# A minibinder against a Rhodococcus opacus glyoxalase family protein

The target, a glyoxalase family protein from Rhodococcus opacus: MRVKGGNIVAVVFDRTVVLAWNKQHSAQFFSRIFGLAPPRQVGAAVEVTLAGGVSLEFVEPPGEFTPAFYGFSVGTDDFDAIVARVREELVPFWADSQHCTPQQVASSGAGRVLYLDDPAGHLLAVVSRLPPRR

The starting binder, 93 residues long: MKSNEEILEIARKEEIVKLLEKKGAVLKIAPEAPLLDKKGKERNFKAVYVYPGKSFKLLGETRGVLLAALAFDPETGELEYQYDAQPIDYLVR

Predicted starting complex, target first:
């Protein structure tokens, strides 16, 4: 019997900490933008759950922190829903990570992308359809 | 059609902008931001984004954090929408 497709190890991303200066506000922003279940308190963190059970744990660290980058992949219908929501609620978003082209989406190969900032200054990229592997 | 400088001056008269500038916020303008107007029709607005300046500090002292965004009709100068990116009562302390 041969193992095919390199499917020997299944590693899944389970959870990460997202730093915030106001964890409740940041978690509510994520839940609203992505249309997720309301945030809930989990110990000292506020938690938002993504598809597949992946957890974002919002915490308030002491002192300053460096903004991070978070990329999210969604299906075409979910991307349309996110775009409609950010346009309707007038949430700032851009076609590029440098904030040059406001309130627009960009093409990324056969898909689309938009960028926005969360309340803590983290850069969020939302992508529909990953580019073909080359 | 109003210039970016005219729109910035109009924005500075808004109460939220006055409050935030007094605390050291800075303004940035995007001269073309396509938005849906109140009739659901897409048009370009001038968008004014309010960020912390060097002297502006929040809890955690994070710079680059959007504080507010305002969309102005470029022809009339009327404020069409205001987005409060932070809880404002939290910022006024």
């Amino acid at each position: 019997m041969r193992v095919k497709g390199g499917n020997i190890v299944a590693v899944v991303f389970d959870r990460t900490v997202v730093l915030a200066w106001n964890k409740q506000h940041s978690a509510q922003f994520f839940s609203r933008i992505f249309g997720l279940a309301p945030p809930r308190q989990v110990g000292a963190a506020v938690e938002v759950t993504l598809a597949g059970g992946v957890s974002l744990e919002f915490v308030e660290p002491p002192g300053e922190f460096t903004p991070a980058f978070y990329g999210f992949s969604v299906g075409t219908d979910d991307f349309d829903a996110i775009v409609a929501r950010v346009r309707e609620e007038l949430v700032p978003f851009w076609a590029d990570s440098q904030h040059c082209t406001p309130q627009q989406v960009a093409s990324s190969g056969a898909g689309r992308v938009l960028y926005l900032d969360d309340p803590a200054g983290h850069l969020l990229a939302v992508v529909s359809r990953l580019p073909p592997r080359r | 059609m109003k210039s970016n400088e005219e729109i910035l001056e109009i924005a500075r008269k808004e109460e939220i902008v006055k409050l935030l500038e007094k605390k050291g916020a800075v303004l940035k303008i995007a001269p073309e931001a396509p938005l849906l107007d109140k009739k659901g029709k897409e048009r370009n607005f001038k968008a004014v984004y309010v960020y912390p300046g060097k002297s502006f500090k929040l809890l955690g002292e994070t710079r680059g954090v959007l504080l507010a965004a305002l969309a102005f009709d470029p022809e009339t100068g009327e404020l069409e929408y205001q987005y409060d990116a932070q809880p404002i009562d939290y910022l006024v302390r």

The binder's strands initially lay against the target's Leu90 to Trp94 and Pro102 to Gln104, and reached its helical Arg87. A loop and helix near the binder's C terminus met the target's Trp21, His25 and Pro119. All structures were modelled, and every gain or loss of binding was judged by computation rather than measured.

## The polar contacts and the C-terminal helix

In round 1, replacing the binder's glutamine 86 with glutamate was predicted to impair binding. The glutamine had rested against the target's Trp21 and hydrogen bonded to the backbone of its Pro119. The variant could not be placed reliably, perhaps because glutamate cannot donate a hydrogen bond to a carbonyl.

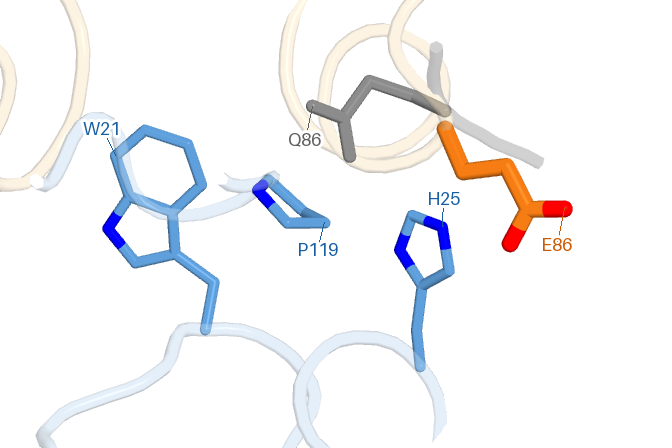
Glutamine 86 to glutamate, with the old side chain gray, the new one orange and the target's Trp21, His25 and Pro119 blue. Here and below, any dashes link polar atoms that lie close in one sampled model; some don't hold up in repeat predictions, and the text doesn't count them.

Round 2, glutamate 42 to histidine, also gave a weaker predicted binder. The glutamate had formed a salt bridge with the target's Arg87, which a shorter, mostly neutral histidine would struggle to replace. The modelled complex became uncertain.

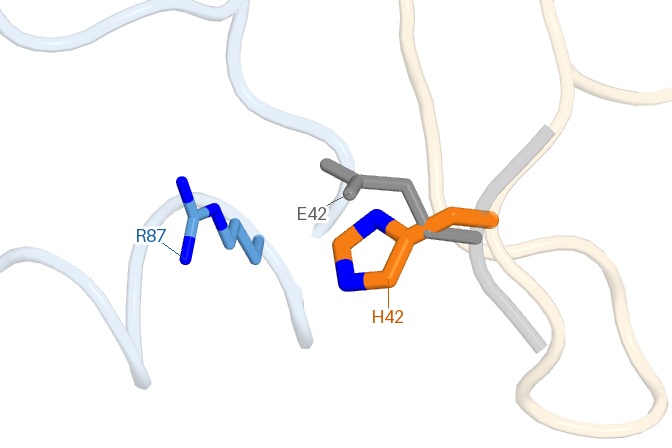
Glutamate 42 to histidine, beside the target's Arg87.

Round 3 combined leucine 35 to valine, leucine 36 to asparagine and glutamate 61 to isoleucine, and computed binding was about equivalent. The first two now only grazed the target's Gln103 and Arg87, respectively, and the Glu42 salt bridge disappeared. Position 61 traded a like-charge encounter with the target's Glu64 for contact with its Trp21, possibly offsetting those losses. The starting design stayed.

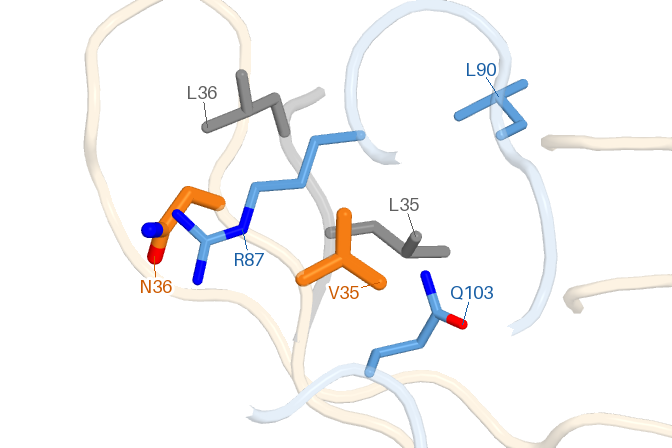
Leucine 35 to valine and leucine 36 to asparagine, with the target's Arg87, Leu90 and Gln103.

Under tyrosine 90 to methionine, in round 4, the predicted interface weakened. The binder's helical tyrosine had leaned on the target's Trp21, and without it no dependable arrangement emerged. A flexible methionine probably matches an indole less well than a flat ring does.

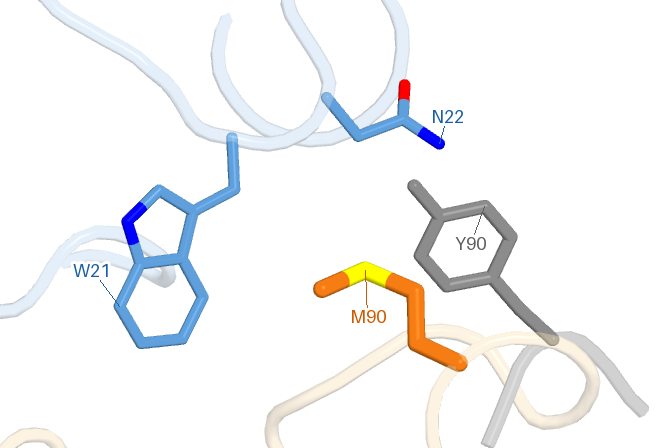
Tyrosine 90 to methionine, near the target's Trp21 and Asn22.

Round 5, leucine 91 to glutamine in the same binder helix, loosened modelled binding and left the placement in doubt. This leucine had no consistent contact with the target, so the contacts offer no explanation.

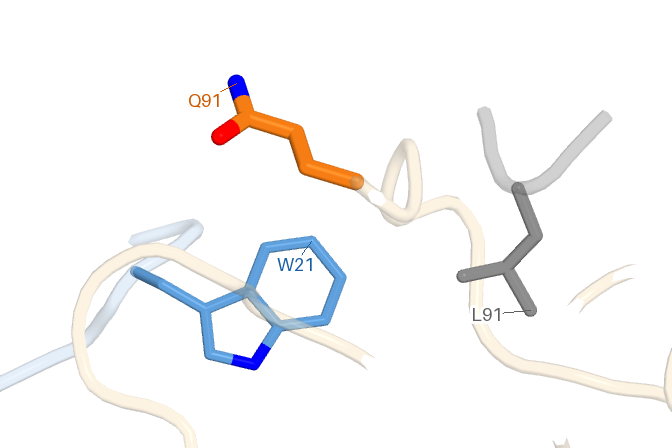
Leucine 91 to glutamine, laid onto the earlier pose near the target's Trp21.

## The strands and loops facing Pro92, Gln98 and Leu123

With tyrosine 83 to methionine, in round 6, predicted engagement faded. The tyrosine had covered the target's Leu90, Val91 and Pro92, and the variant found no convincing fit. Greasiness alone was apparently insufficient on this patch.

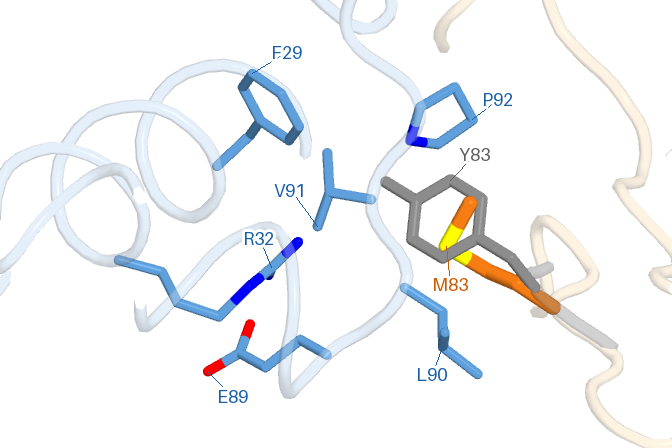
Tyrosine 83 to methionine, laid onto the earlier pose by the target's Leu90, Val91 and Pro92.

In round 7, leucine 58 to valine greatly boosted predicted binding and gave a new best design. The binder shifted, taking position 58 from the target's Trp21 to its Leu123. The binder's Tyr49 left the target's Pro92 for Pro102, while its Tyr51 gained contact and a hydrogen bond with the target's His99. The benefit probably came from this reseating more than from valine itself.

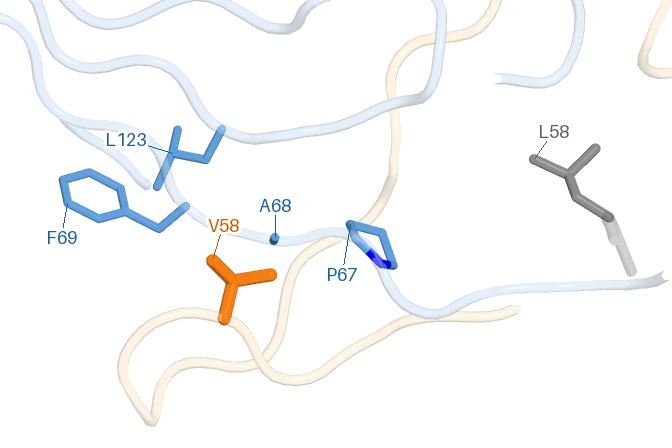
Leucine 58 to valine, with the old binder laid onto the new pose by the target's Pro67, Ala68, Phe69 and Leu123.

Round 8, glutamate 61 to valine, was computed to bind less well than the best design so far. The glutamate had lain against the target's Gln98, whereas valine met its Trp21. The binder moved again: Tyr49 returned to the target's Pro92, and Leu35, Tyr51 and Phe56 lost their packing against its Leu90, His99 and Pro67, respectively. This seemed to undo part of the reseating.

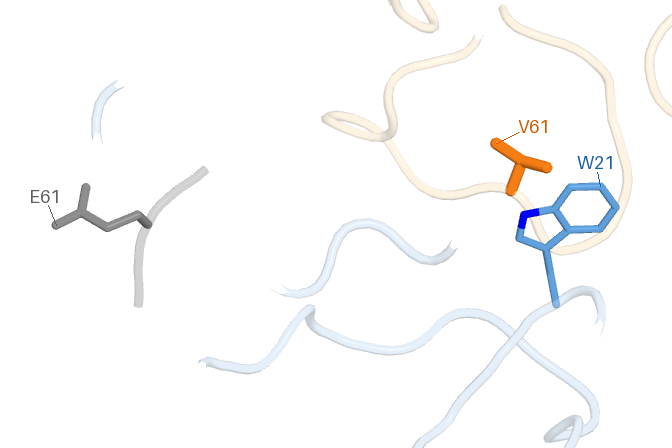
Glutamate 61 to valine, with the old binder laid onto the new pose near the target's Trp21.

Round 9, tyrosine 83 to glutamine, came out far worse in the prediction, with no trustworthy binding mode. The ring had still covered the target's Val91 and Pro92, a nonpolar surface that presumably suits an amide poorly.

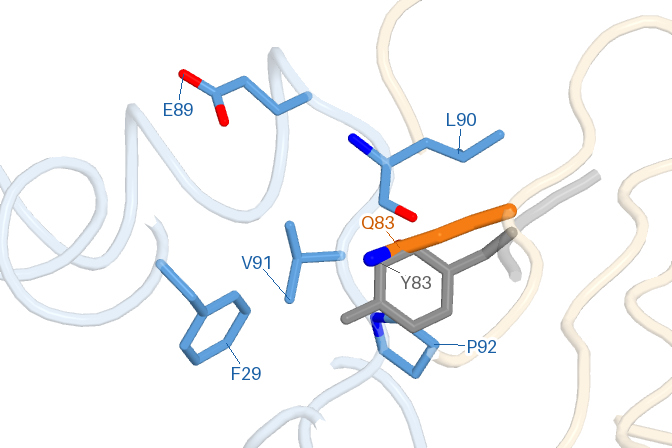
Tyrosine 83 to glutamine, beside the target's Val91 and Pro92.

Under glutamate 61 to threonine, in round 10, the modelled interface became weaker. Threonine gave up the target's Gln98 and only brushed its Trp21. The binder slid, restoring Tyr49's contact with the target's Pro92 but losing contacts with its Leu90, Pro67 and Leu123. Short, branched residues at 61 seemed to disfavor the new seating.

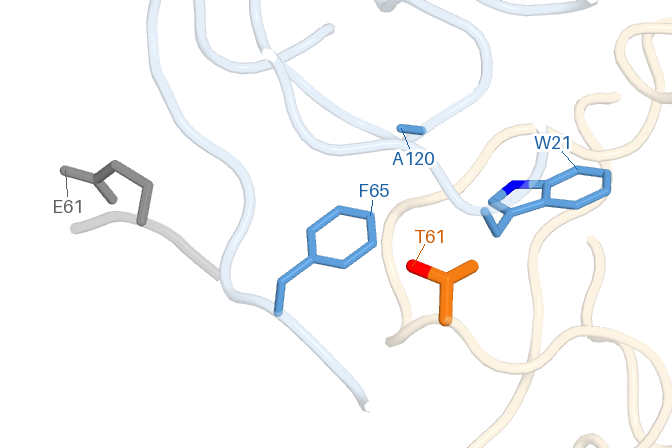
Glutamate 61 to threonine, with the old binder laid onto the new pose by the target's Trp21, Phe65 and Ala120.

Round 11, leucine 66 to arginine, sharply loosened predicted binding. This loop leucine had nestled against the target's Pro92 and Trp94 while making a backbone hydrogen bond to its Asp117. The variant could not be positioned with confidence, plausibly because a long, charged side chain fitted that hydrophobic spot badly.

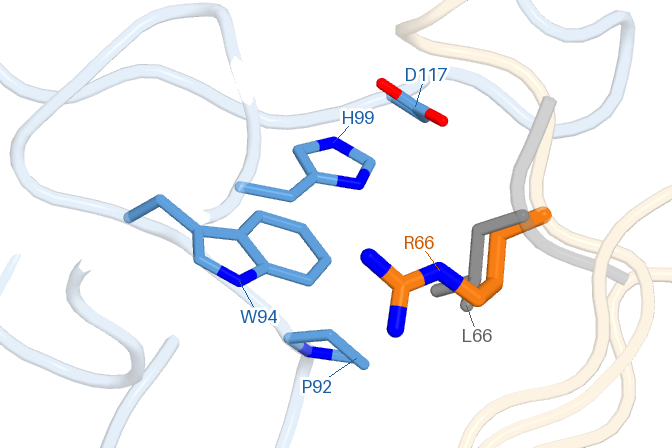
Leucine 66 to arginine, laid onto the earlier pose among the target's Pro92, Trp94, His99 and Asp117.

Round 12 brought lysine 54 to leucine, glutamate 61 to alanine and aspartate 89 to asparagine, and computed engagement fell steeply. The lysine had formed a salt bridge with the target's Glu64 and the glutamate had touched its Gln98, while the aspartate had no regular partner. No clear complex resulted, and the blame could not be apportioned.

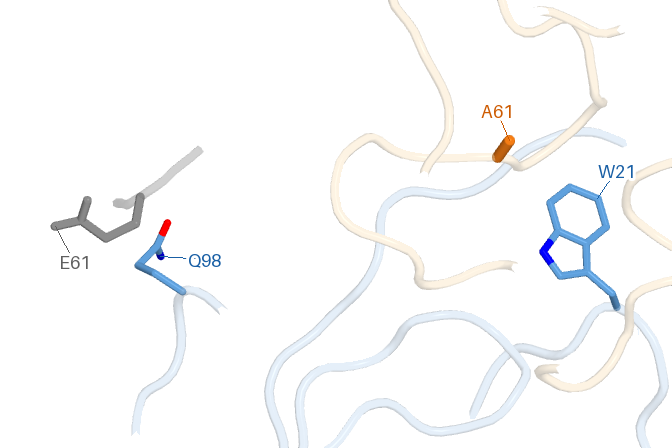
Glutamate 61 to alanine, laid onto the earlier pose near the target's Trp21 and Gln98.

## Around His99, Gln103 and Pro119

In round 13, tyrosine 51 to histidine impaired predicted binding. Histidine still touched the target's His99 but lacked the tyrosine's hydrogen bond, perhaps for want of reach. New bonds from the binder's Lys28 and Arg63 to the target backbone at His99 and Ser97 apparently did not compensate.

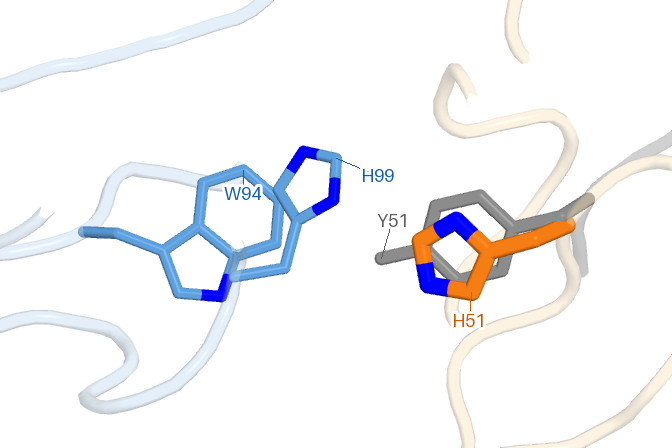
Tyrosine 51 to histidine, with the target's Trp94 and His99.

Round 14 joined leucine 35 to methionine, threonine 62 to valine and glycine 64 to arginine, giving a stronger predicted binder, and all three were carried forward. Methionine kept the leucine's contacts with the target's Leu90 and Gln103, while positions 62 and 64 still only skimmed its Gln98 and His99. The binder's Glu61 loosened from Gln98, and its Arg63 lost a hydrogen bond to His99. These contacts did not explain the gain or single out one replacement.

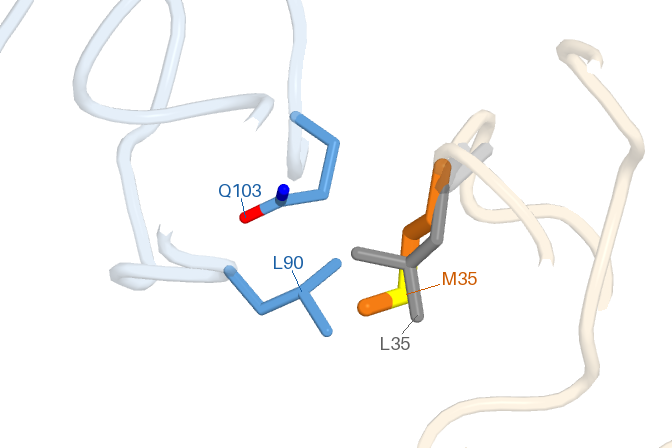
Leucine 35 to methionine, beside the target's Leu90 and Gln103.

Round 15, glutamine 86 to leucine, was computed to be worse than the best design so far. Leucine lay against the target's Trp21 and Pro119 but could not keep the hydrogen bond to the Pro119 backbone, and the binder's Phe56 lost the target's Pro67. As with glutamate, the missing donor was a likely cause.

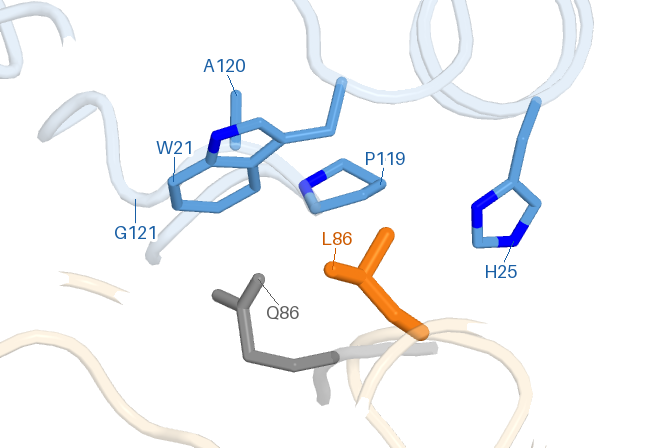
Glutamine 86 to leucine, among the target's Trp21, His25, Pro119, Ala120 and Gly121.

Under glutamate 61 to glutamine, in round 16, the predicted interface was about as strong as before, and glutamate stayed. It had been only grazing the target's Gln98, and glutamine had no lasting partner, so the charge seemed to matter little here.

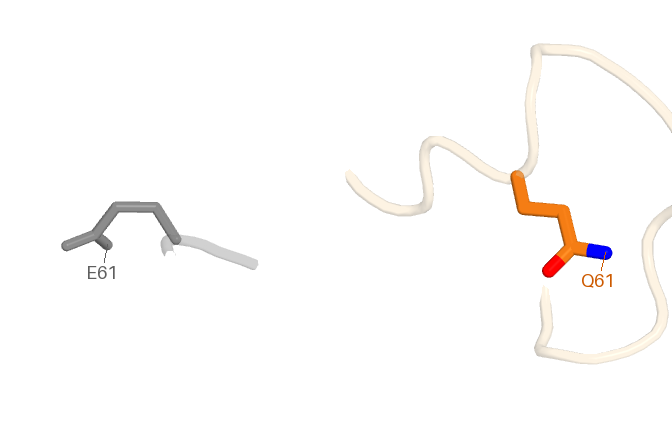
Glutamate 61 to glutamine, with the old binder laid onto the new pose and no target residue close enough to be drawn.

## The surfaces around Pro67 and Leu90

Round 17 combined leucine 36 to glutamate, phenylalanine 56 to histidine and tyrosine 83 to glutamate, and modelled binding loosened drastically. The original residues had met the target's Arg87 and Glu88, its Pro67, and its Val91 and Pro92, respectively. All three positions became more polar, and the variant had no reliable docking, though their separate effects were unresolved.

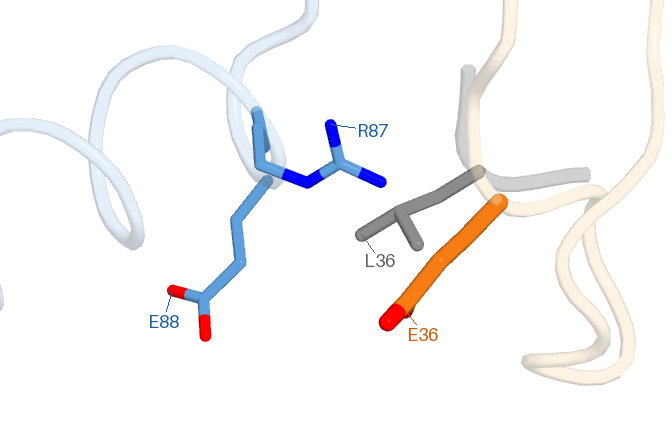
Leucine 36 to glutamate, laid onto the earlier pose by the target's Arg87 and Glu88.

With valine 58 to leucine, in round 18, predicted engagement intensified greatly, and the replacement was kept. Valine had by then lost steady contact, whereas leucine reached the target's Ala68, Phe69 and Leu123. Hydrogen bonds formed to the target's Ser97 and His25, and contact with its Gln98 returned, while contacts at Gly121, Pro67 and Trp94 were lost. This reversed round 7, but in a binder now seated differently, where the longer side chain could apparently fill a hydrophobic recess.

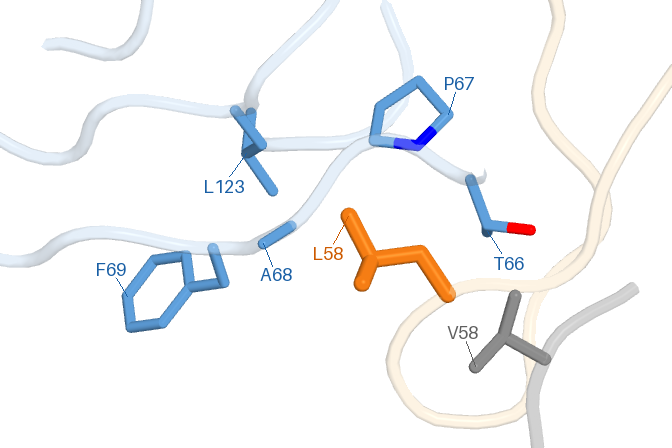
Valine 58 to leucine, with the target's Thr66, Pro67, Ala68, Phe69 and Leu123.

In round 19, phenylalanine 56 to valine, tyrosine 81 to phenylalanine and tyrosine 83 to glutamate together severely impaired predicted binding. The original rings had covered the target's Thr66 and Pro67, its Leu90, and its Pro92, respectively. The variant's placement was unresolved. Losing Tyr83 was a plausible contributor, given the single replacements there, but was not isolated.

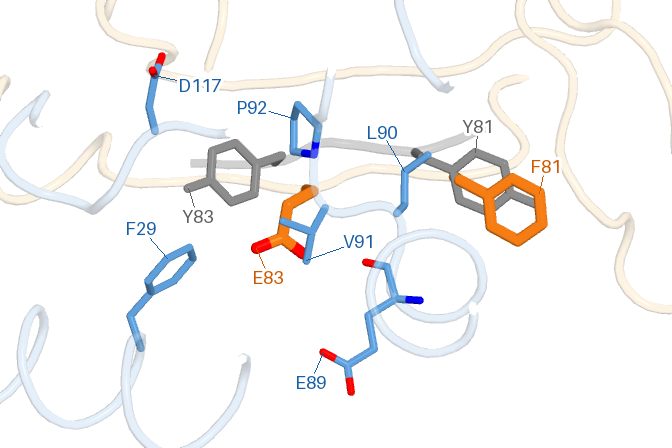
Tyrosine 83 to glutamate and tyrosine 81 to phenylalanine, near the target's Leu90, Val91 and Pro92.

## The whole interface

The best design overall came from round 18: MKSNEEILEIARKEEIVKLLEKKGAVLKIAPEAPMLDKKGKERNFKAVYVYPGKSFKLLGEVRRVLLAALAFDPETGELEYQYDAQPIDYLVR

It differed from the start only by Met35, Val62 and Arg64, yet was predicted to bind far better, with a confidently modelled interface.

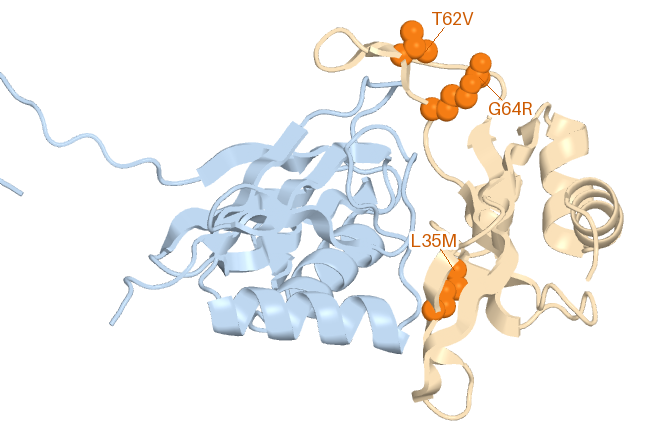
The final complex, with the target pale blue, the binder pale orange and the side chains that differ from the start as orange spheres.

The predictions favored hydrophobic cover for the target's Pro92, from the binder's Tyr83 and Leu66, and an aromatic at binder position 90 against the target's Trp21. In the final seating they favored leucine at 58, against the target's Ala68, Phe69 and Leu123, although the preferred size there depended on context.

Among polar contacts, they favored the binder's Gln86 for the target's Pro119 backbone, Tyr51 for its His99 and Glu42 for its Arg87. The binder's Lys54 and Arg63 also paired with the target's Glu64 and Asp117, though neither was tested alone. Binder position 61 accepted glutamate or glutamine.

The predictions argued against losing the ring at binder position 83 or 90, putting arginine at 66, removing the hydrogen bond donor at 86, or placing valine or threonine at 61.